# Side-chain preferences of a minibinder against prefoldin subunit 1

The target was prefoldin subunit 1 from Ustilaginaceae: MSSRIPDETLSQVLEKIQLQVYQTNQQLSALRAQIAAREREAKLNTLTLTELQAIQDPNAPFYRSVGKMFLQESQPVVLSELEQKQTAITSDLEALQKKQKYLQKQREDAQAHLKDIFSSVNRQQQQEA

The starting design was a 63-residue minibinder: SKIRRFQRKFEKQQRLVAEMEAAIARYGEALMEGEGEASEEEIAALQALIERFQTEQDELQAS

Predicted complex (target, then binder):
Amino acid sequence: MSSRIPDETLSQVLEKIQLQVYQTNQQLSALRAQIAAREREAKLNTLTLTELQAIQDPNAPFYRSVGKMFLQESQPVVLSELEQKQTAITSDLEALQKKQKYLQKQREDAQAHLKDIFSSVNRQQQQEA
Amino acid sequence: SKIRRFQRKFEKQQRLVAEMEAAIARYGEALMEGEGEASEEEIAALQALIERFQTEQDELQAS
């Protein structure tokens, strides 16, 4: 009278989909920590670049021809390394954000699947009543 | 009844995730707007928030 399809089969399908949503939520939580860490790293690297560029300007017109071996060889290398680091961080962030978007889509699809099943069950129960 | 309990568990999980995502978003905005050297304390607080949420998810899943 209440159901034509065994509740056992329906429960197994629902449990599988809900487990997928749960596992996806755990993955998204961990991923958000990784993204936050890389975003902070990118901000710190940008501030370091800004500070070093400001130092380059103010106070060394005379010593550039004599102090060339002393300072100028290290400054261009350090700036280049920091710019390369910024590119690597940005690339990592892009990859993490792509994974985040994929997982969010996977969660949305699973949640839509559950909603469809709930709607179908409700219609079946109304017809059998 | 079994399916109705399942639906309620799912709705609770959705609310928990929405609360976590909103809290993380607010925390992330604060970290980016703050001074450049975000303290280890602030990062640890974000990690602790995420860990607490994962524990709540585990408990809901087991119930």

The site ran along the target's helices. A hydrophobic patch of L10, L14, L114, F118 and V121 lay at one end, a largely polar stretch including Q18, Y22, N25, Q26 and S29 occupied the middle, and the basic residues R32, R40 and K43 led to the other end. The binder laid two helices against this surface, with its I3, F6 and F10 on the hydrophobic patch and its connecting loop near target K43.

All structures and effects on binding described here were computed predictions, best read as plausible estimates rather than measurements. Each step edited the baseline, meaning the best design so far, and was judged against it.

## The loop and its flanks

Binding after A38Y was predicted to be reduced. In helix 2, binder A38 had rested against target R40. The tyrosine kept that contact, reached target K43 and formed hydrogen bonds with both residues. Distant contacts also shifted, with binder I3 leaving target L14 and binder F6 leaving target Q18. The bulky ring may have made its local gains at the expense of the overall fit.

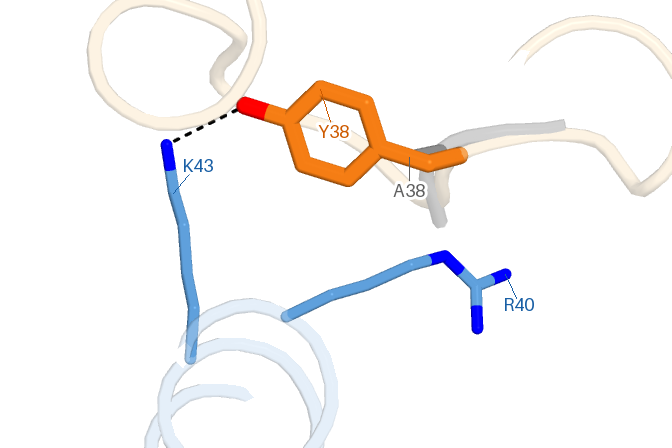
A38Y, with the old side chain in gray, the new one in orange, and target R40 and K43 in blue. In every panel, a dashed line is a polar contact in that particular model; the text follows the consensus of the predictions, so the two can differ.

Following E35Q, the target was expected to be bound less well than by the baseline. The loop glutamate had only grazed target K43, and the glutamine found no lasting partner, while binder F6 and Q13 lost hold of target Q18. A negative charge can attract a basic surface without close contact, which may explain the cost.

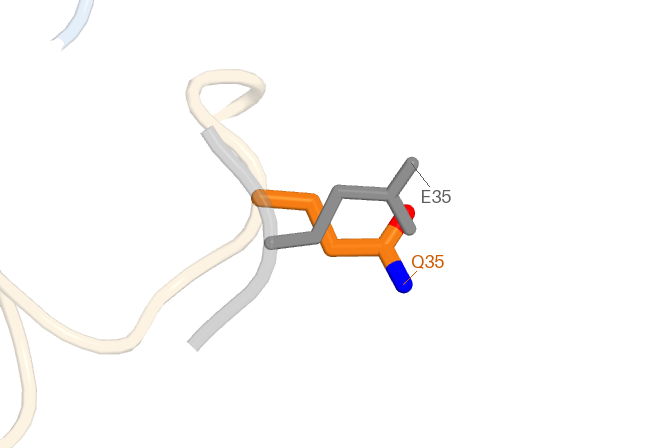
E35Q, with no target residue near enough to be drawn.

Under the E33H variant, the modelled interaction was disfavoured. Binder E33, at the end of helix 1, had also brushed target K43. Histidine made no stable contact, and the backbone hydrogen bond between binder M32 and target K43 disappeared. This again suggested a use for acidic residues near the loop.

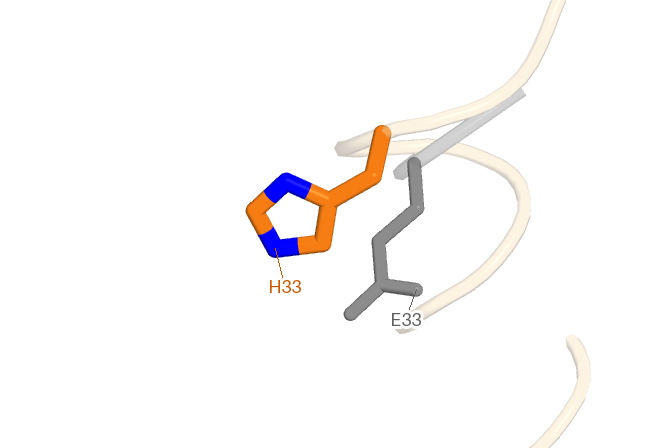
E33H, with the old binder laid onto the new pose and no target residue close enough to show.

## Along the two helices

In the computational screen, F53H was predicted to weaken binding. Neither residue at this helix 2 position touched the target consistently, so the contacts offered no explanation. The phenylalanine may have supported the binder's own fold.

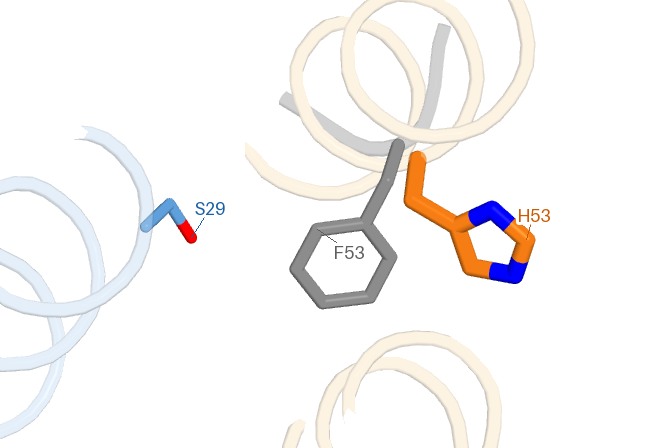
F53H, shown with target S29.

Modelling of Q14L indicated essentially unaltered binding, and the edit was not kept. In helix 1, leucine packed against target Q111, which the glutamine had scarcely reached, and binder I50 met target R32. Contacts lost at target Q18 and N25 may have offset these gains.

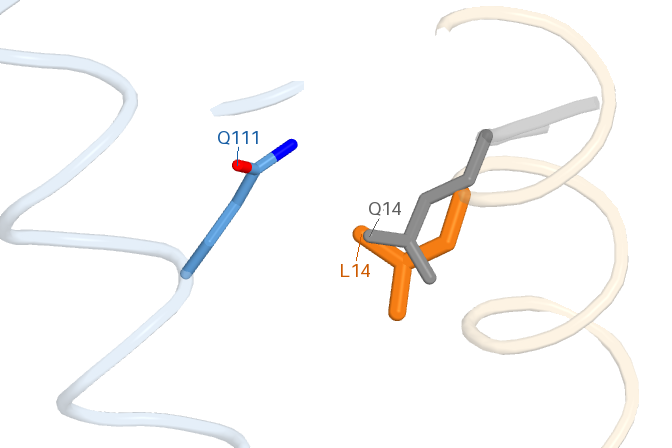
Q14L, shown with target Q111.

Predicted binding after the paired edits E21P and L46Y was greatly reduced. Binder E21 had formed a salt bridge from helix 1 to target R107, while binder L46 in helix 2 had lightly touched target A36. The variant could not be placed reliably on the target. Proline removes the charge and tends to break helices, making it a plausible cause, but its effect was not separated from the tyrosine's.

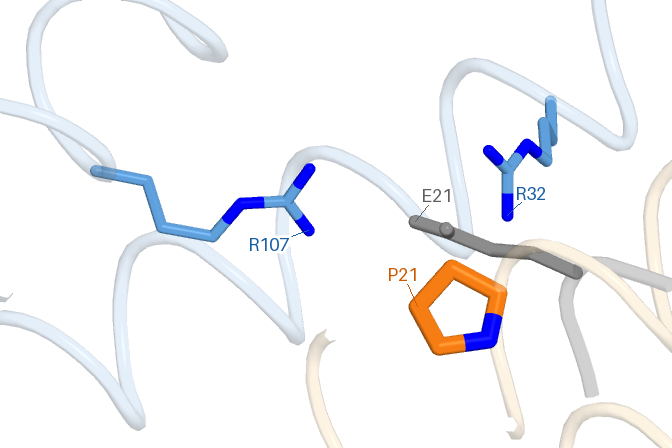
E21P, shown with target R32 and R107.

## The two ends of the interface

Following I3L, the target was predicted to be bound more weakly. Near the start of helix 1, isoleucine had fitted against target L10, L14 and V121, whereas leucine lay against F118 and V121. Helix 2 also lost packing on target A33 and R40. Since these side chains are equal in size, the position of the branch probably mattered.

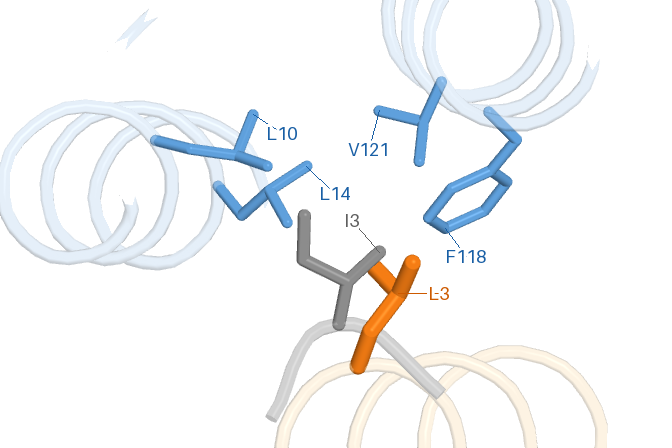
I3L, shown with target L10, L14, F118 and V121.

With E37K, the computed interaction was disfavoured. Binder E37, early in helix 2, had leaned on target L44, and lysine held no steady contact. The charge reversal may also have brought repulsion from target R40 and K43.

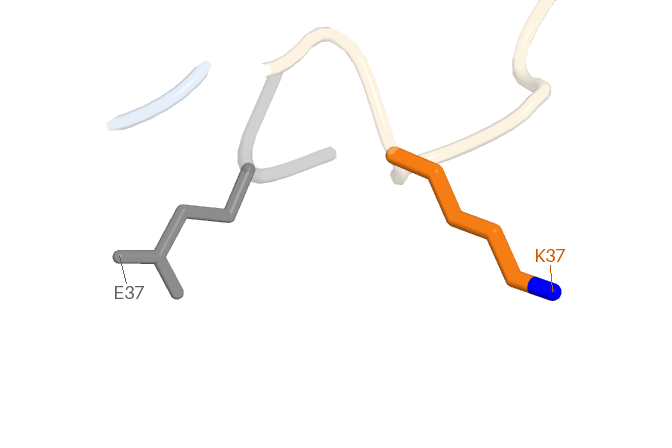
E37K, with the old binder laid onto the new pose and no target residue within drawing range.

The screen predicted that A38L would weaken binding. Where alanine had sat against target R40, the leucine variant gave no trustworthy pose from which to read contacts. Together with A38Y, this suggested that the position suited a small side chain.

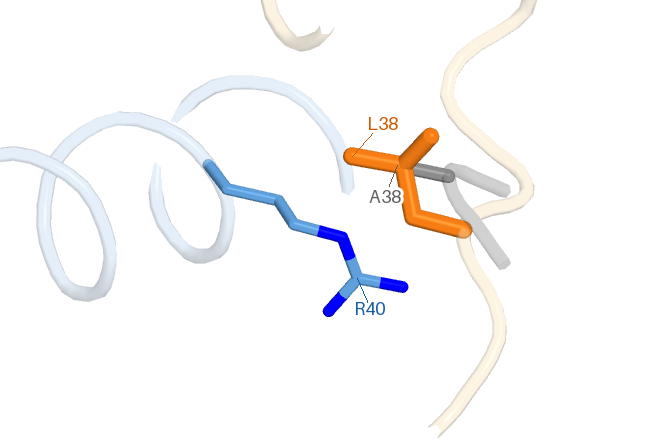
A38L, shown with target R40.

For I43V, modelling returned about the same binding, and the starting design remained the baseline. The helix 2 valine touched target R40, which isoleucine had not steadily done, and the backbone hydrogen bond to target K43 passed from binder M32 to L31. Binder F6 left target Q18. These exchanges apparently balanced out.

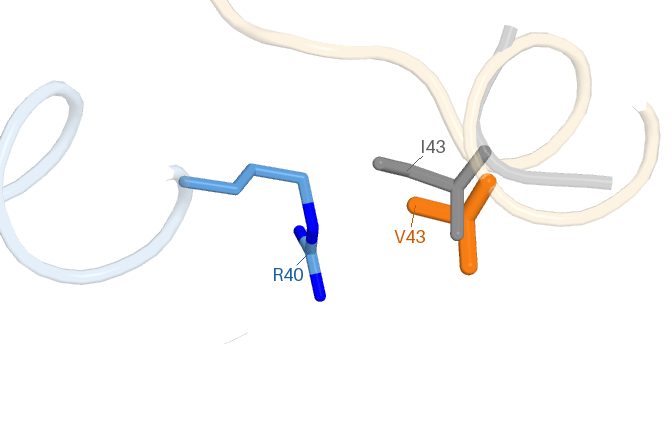
I43V, shown with target R40.

## Helix 1 against the polar middle and the hydrophobic patch

Binding after M20Q was predicted to be greatly improved, and this variant became the baseline. Methionine had only skimmed target S29, and glutamine had no stable target contact of its own. The gains appeared on helix 2, where binder Q54 and Q57 formed hydrogen bonds with target Q26, although binder A38 left target R40. The effect seemed indirect: a polar residue here may have let the helices settle better against the polar middle of the site.

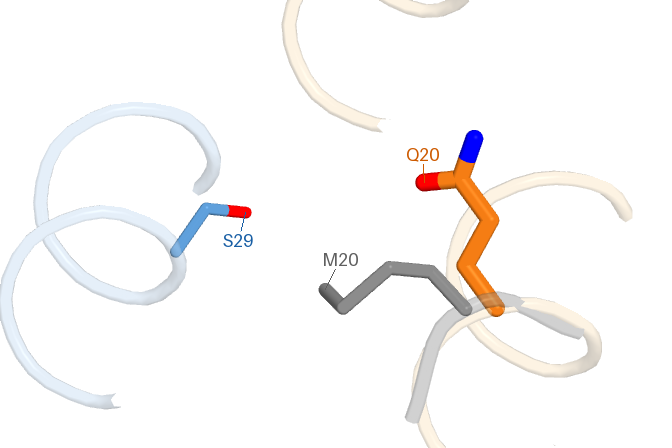
M20Q, shown with target S29.

Following F10V, the target was expected to be bound less well than by the new baseline. The ring had spanned target Q111, L114 and F118. Valine kept F118 and touched target Q18 but lost the others, and a new salt bridge from binder E21 to target R32 did not compensate. The reach of the larger side chain appeared to matter.

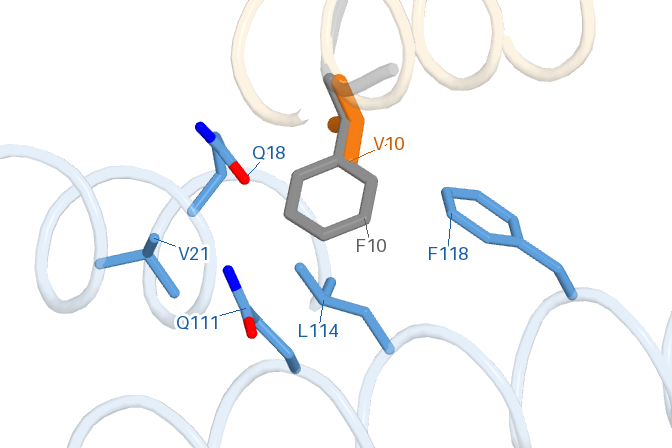
F10V, shown with target Q18, V21, Q111, L114 and F118.

Under the F6L variant, the modelled interaction was favoured, and the edit was carried forward with M20Q. Phenylalanine had contacted target L14, E15, Q18 and F118, while leucine sat against S11 and E15. Binder K2 and F10 gained contact with target S11 and K115, respectively, although binder I3 left target V121 and binder Q13 lost its hydrogen bond to target Q18. These mixed changes gave no clear explanation, but the smaller residue may have seated the helix more comfortably.

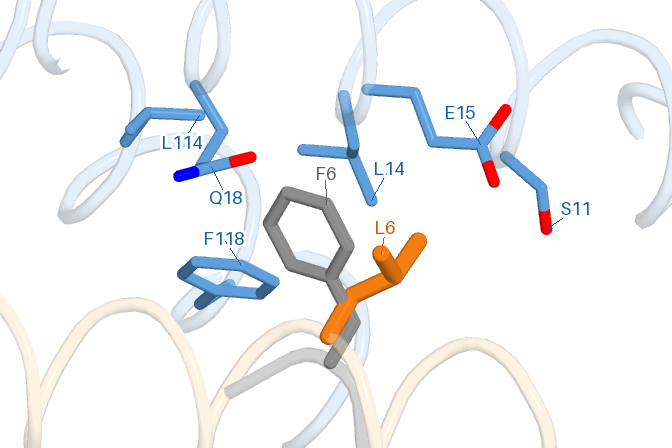
F6L, shown with target S11, L14, E15, Q18, L114 and F118.

At the same position, L6G was predicted to weaken binding severely. Leucine's packing on target S11 and E15 gave way to a backbone hydrogen bond with target Q18. Binder K2, E40 and I50 also parted from target S11, R40 and R32, respectively. Glycine offers no side chain for packing, and its flexibility may have loosened helix 1.

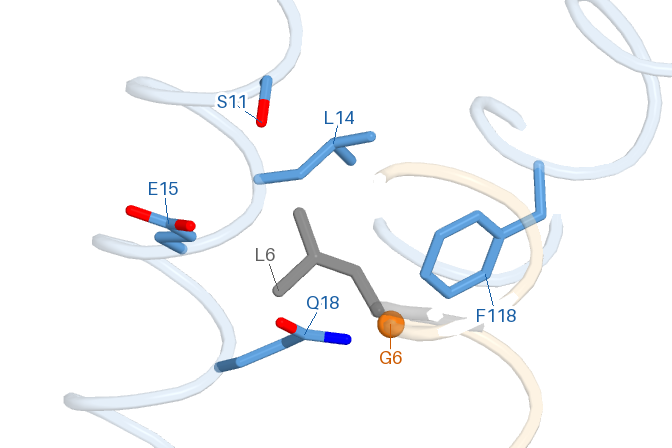
L6G, shown with target S11, L14, E15, Q18 and F118.

Modelling of I24H together with A25D indicated improved binding, and both edits entered the baseline. Histidine preserved the isoleucine's packing on target R32 while also packing against and hydrogen bonding to target S29. Aspartate formed a salt bridge with target R32, where alanine had lacked a partner. Binder Q20 now also hydrogen bonded to target S29, although helix 2 gave up contacts with S29 and R40. Both new residues suited their polar partners, but neither could be credited alone.

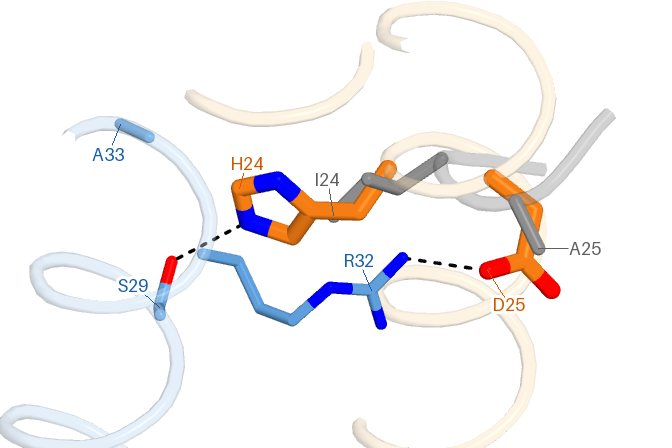
I24H and A25D, shown with target S29, R32 and A33.

Predicted binding after L6A with L31I was about unchanged, and neither edit was retained. Alanine kept target F118 but lost the leucine's contacts with target S11, L14 and E15. Late in helix 1, isoleucine lay against target A36 and R40 just as leucine had. Unless the edits offset each other, alanine was tolerated at position 6, suggesting that glycine's cost owed more to flexibility than to lost bulk.

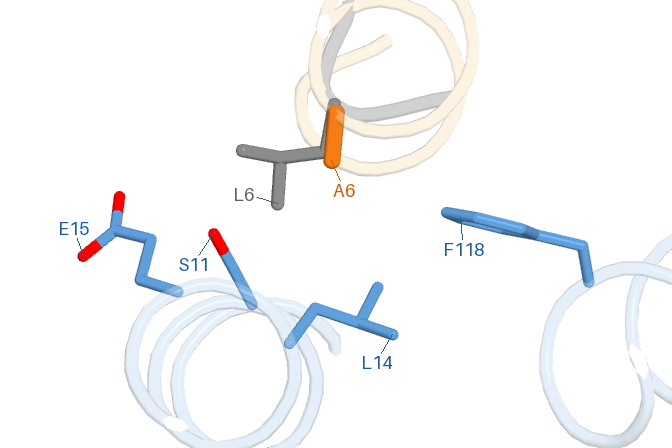
L6A, shown with target S11, L14, E15 and F118.

## The whole interface

The best design combined F6L, M20Q, I24H and A25D. It was predicted to bind far better than the starting design, with a confidently modelled interface.

Its sequence was: SKIRRLQRKFEKQQRLVAEQEAAHDRYGEALMEGEGEASEEEIAALQALIERFQTEQDELQAS

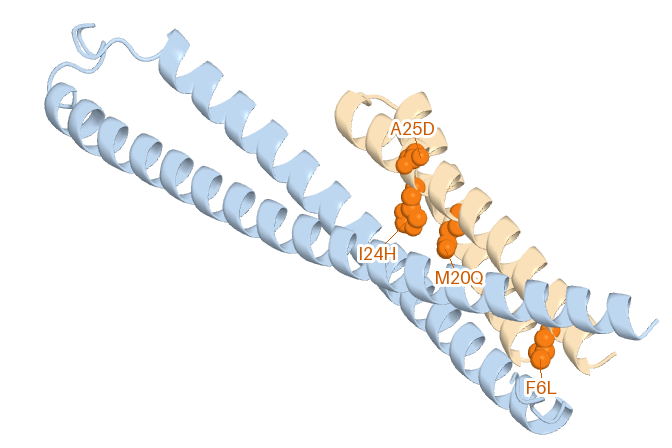
The final complex, with the target in pale blue, the binder in pale orange, and the side chains changed by F6L, M20Q, I24H and A25D as orange spheres.

The predictions favoured an interface carried mainly by helix 1. Against the hydrophobic patch, they preferred isoleucine to leucine at binder position 3, phenylalanine to valine at 10, and leucine to phenylalanine at 6. In the middle they favoured polar side chains, with binder Q20 and H24 hydrogen bonding to target S29, and binder D25 and E21 pairing with target R32 and R107, although of these only Q20 was tested alone. Helix 2 added hydrogen bonds from binder D58 and Q61 to target Y22 and Q18.

At the basic end, binder L31 and M32 supplied packing, and the predictions favoured keeping the glutamates at 33, 35 and 37. They argued against bulk at binder position 38, histidine in place of F53, glycine at 6 and, less certainly, proline at 21. Overall, they favoured an intact helix whose side chains matched the target's hydrophobic, polar and basic regions in turn.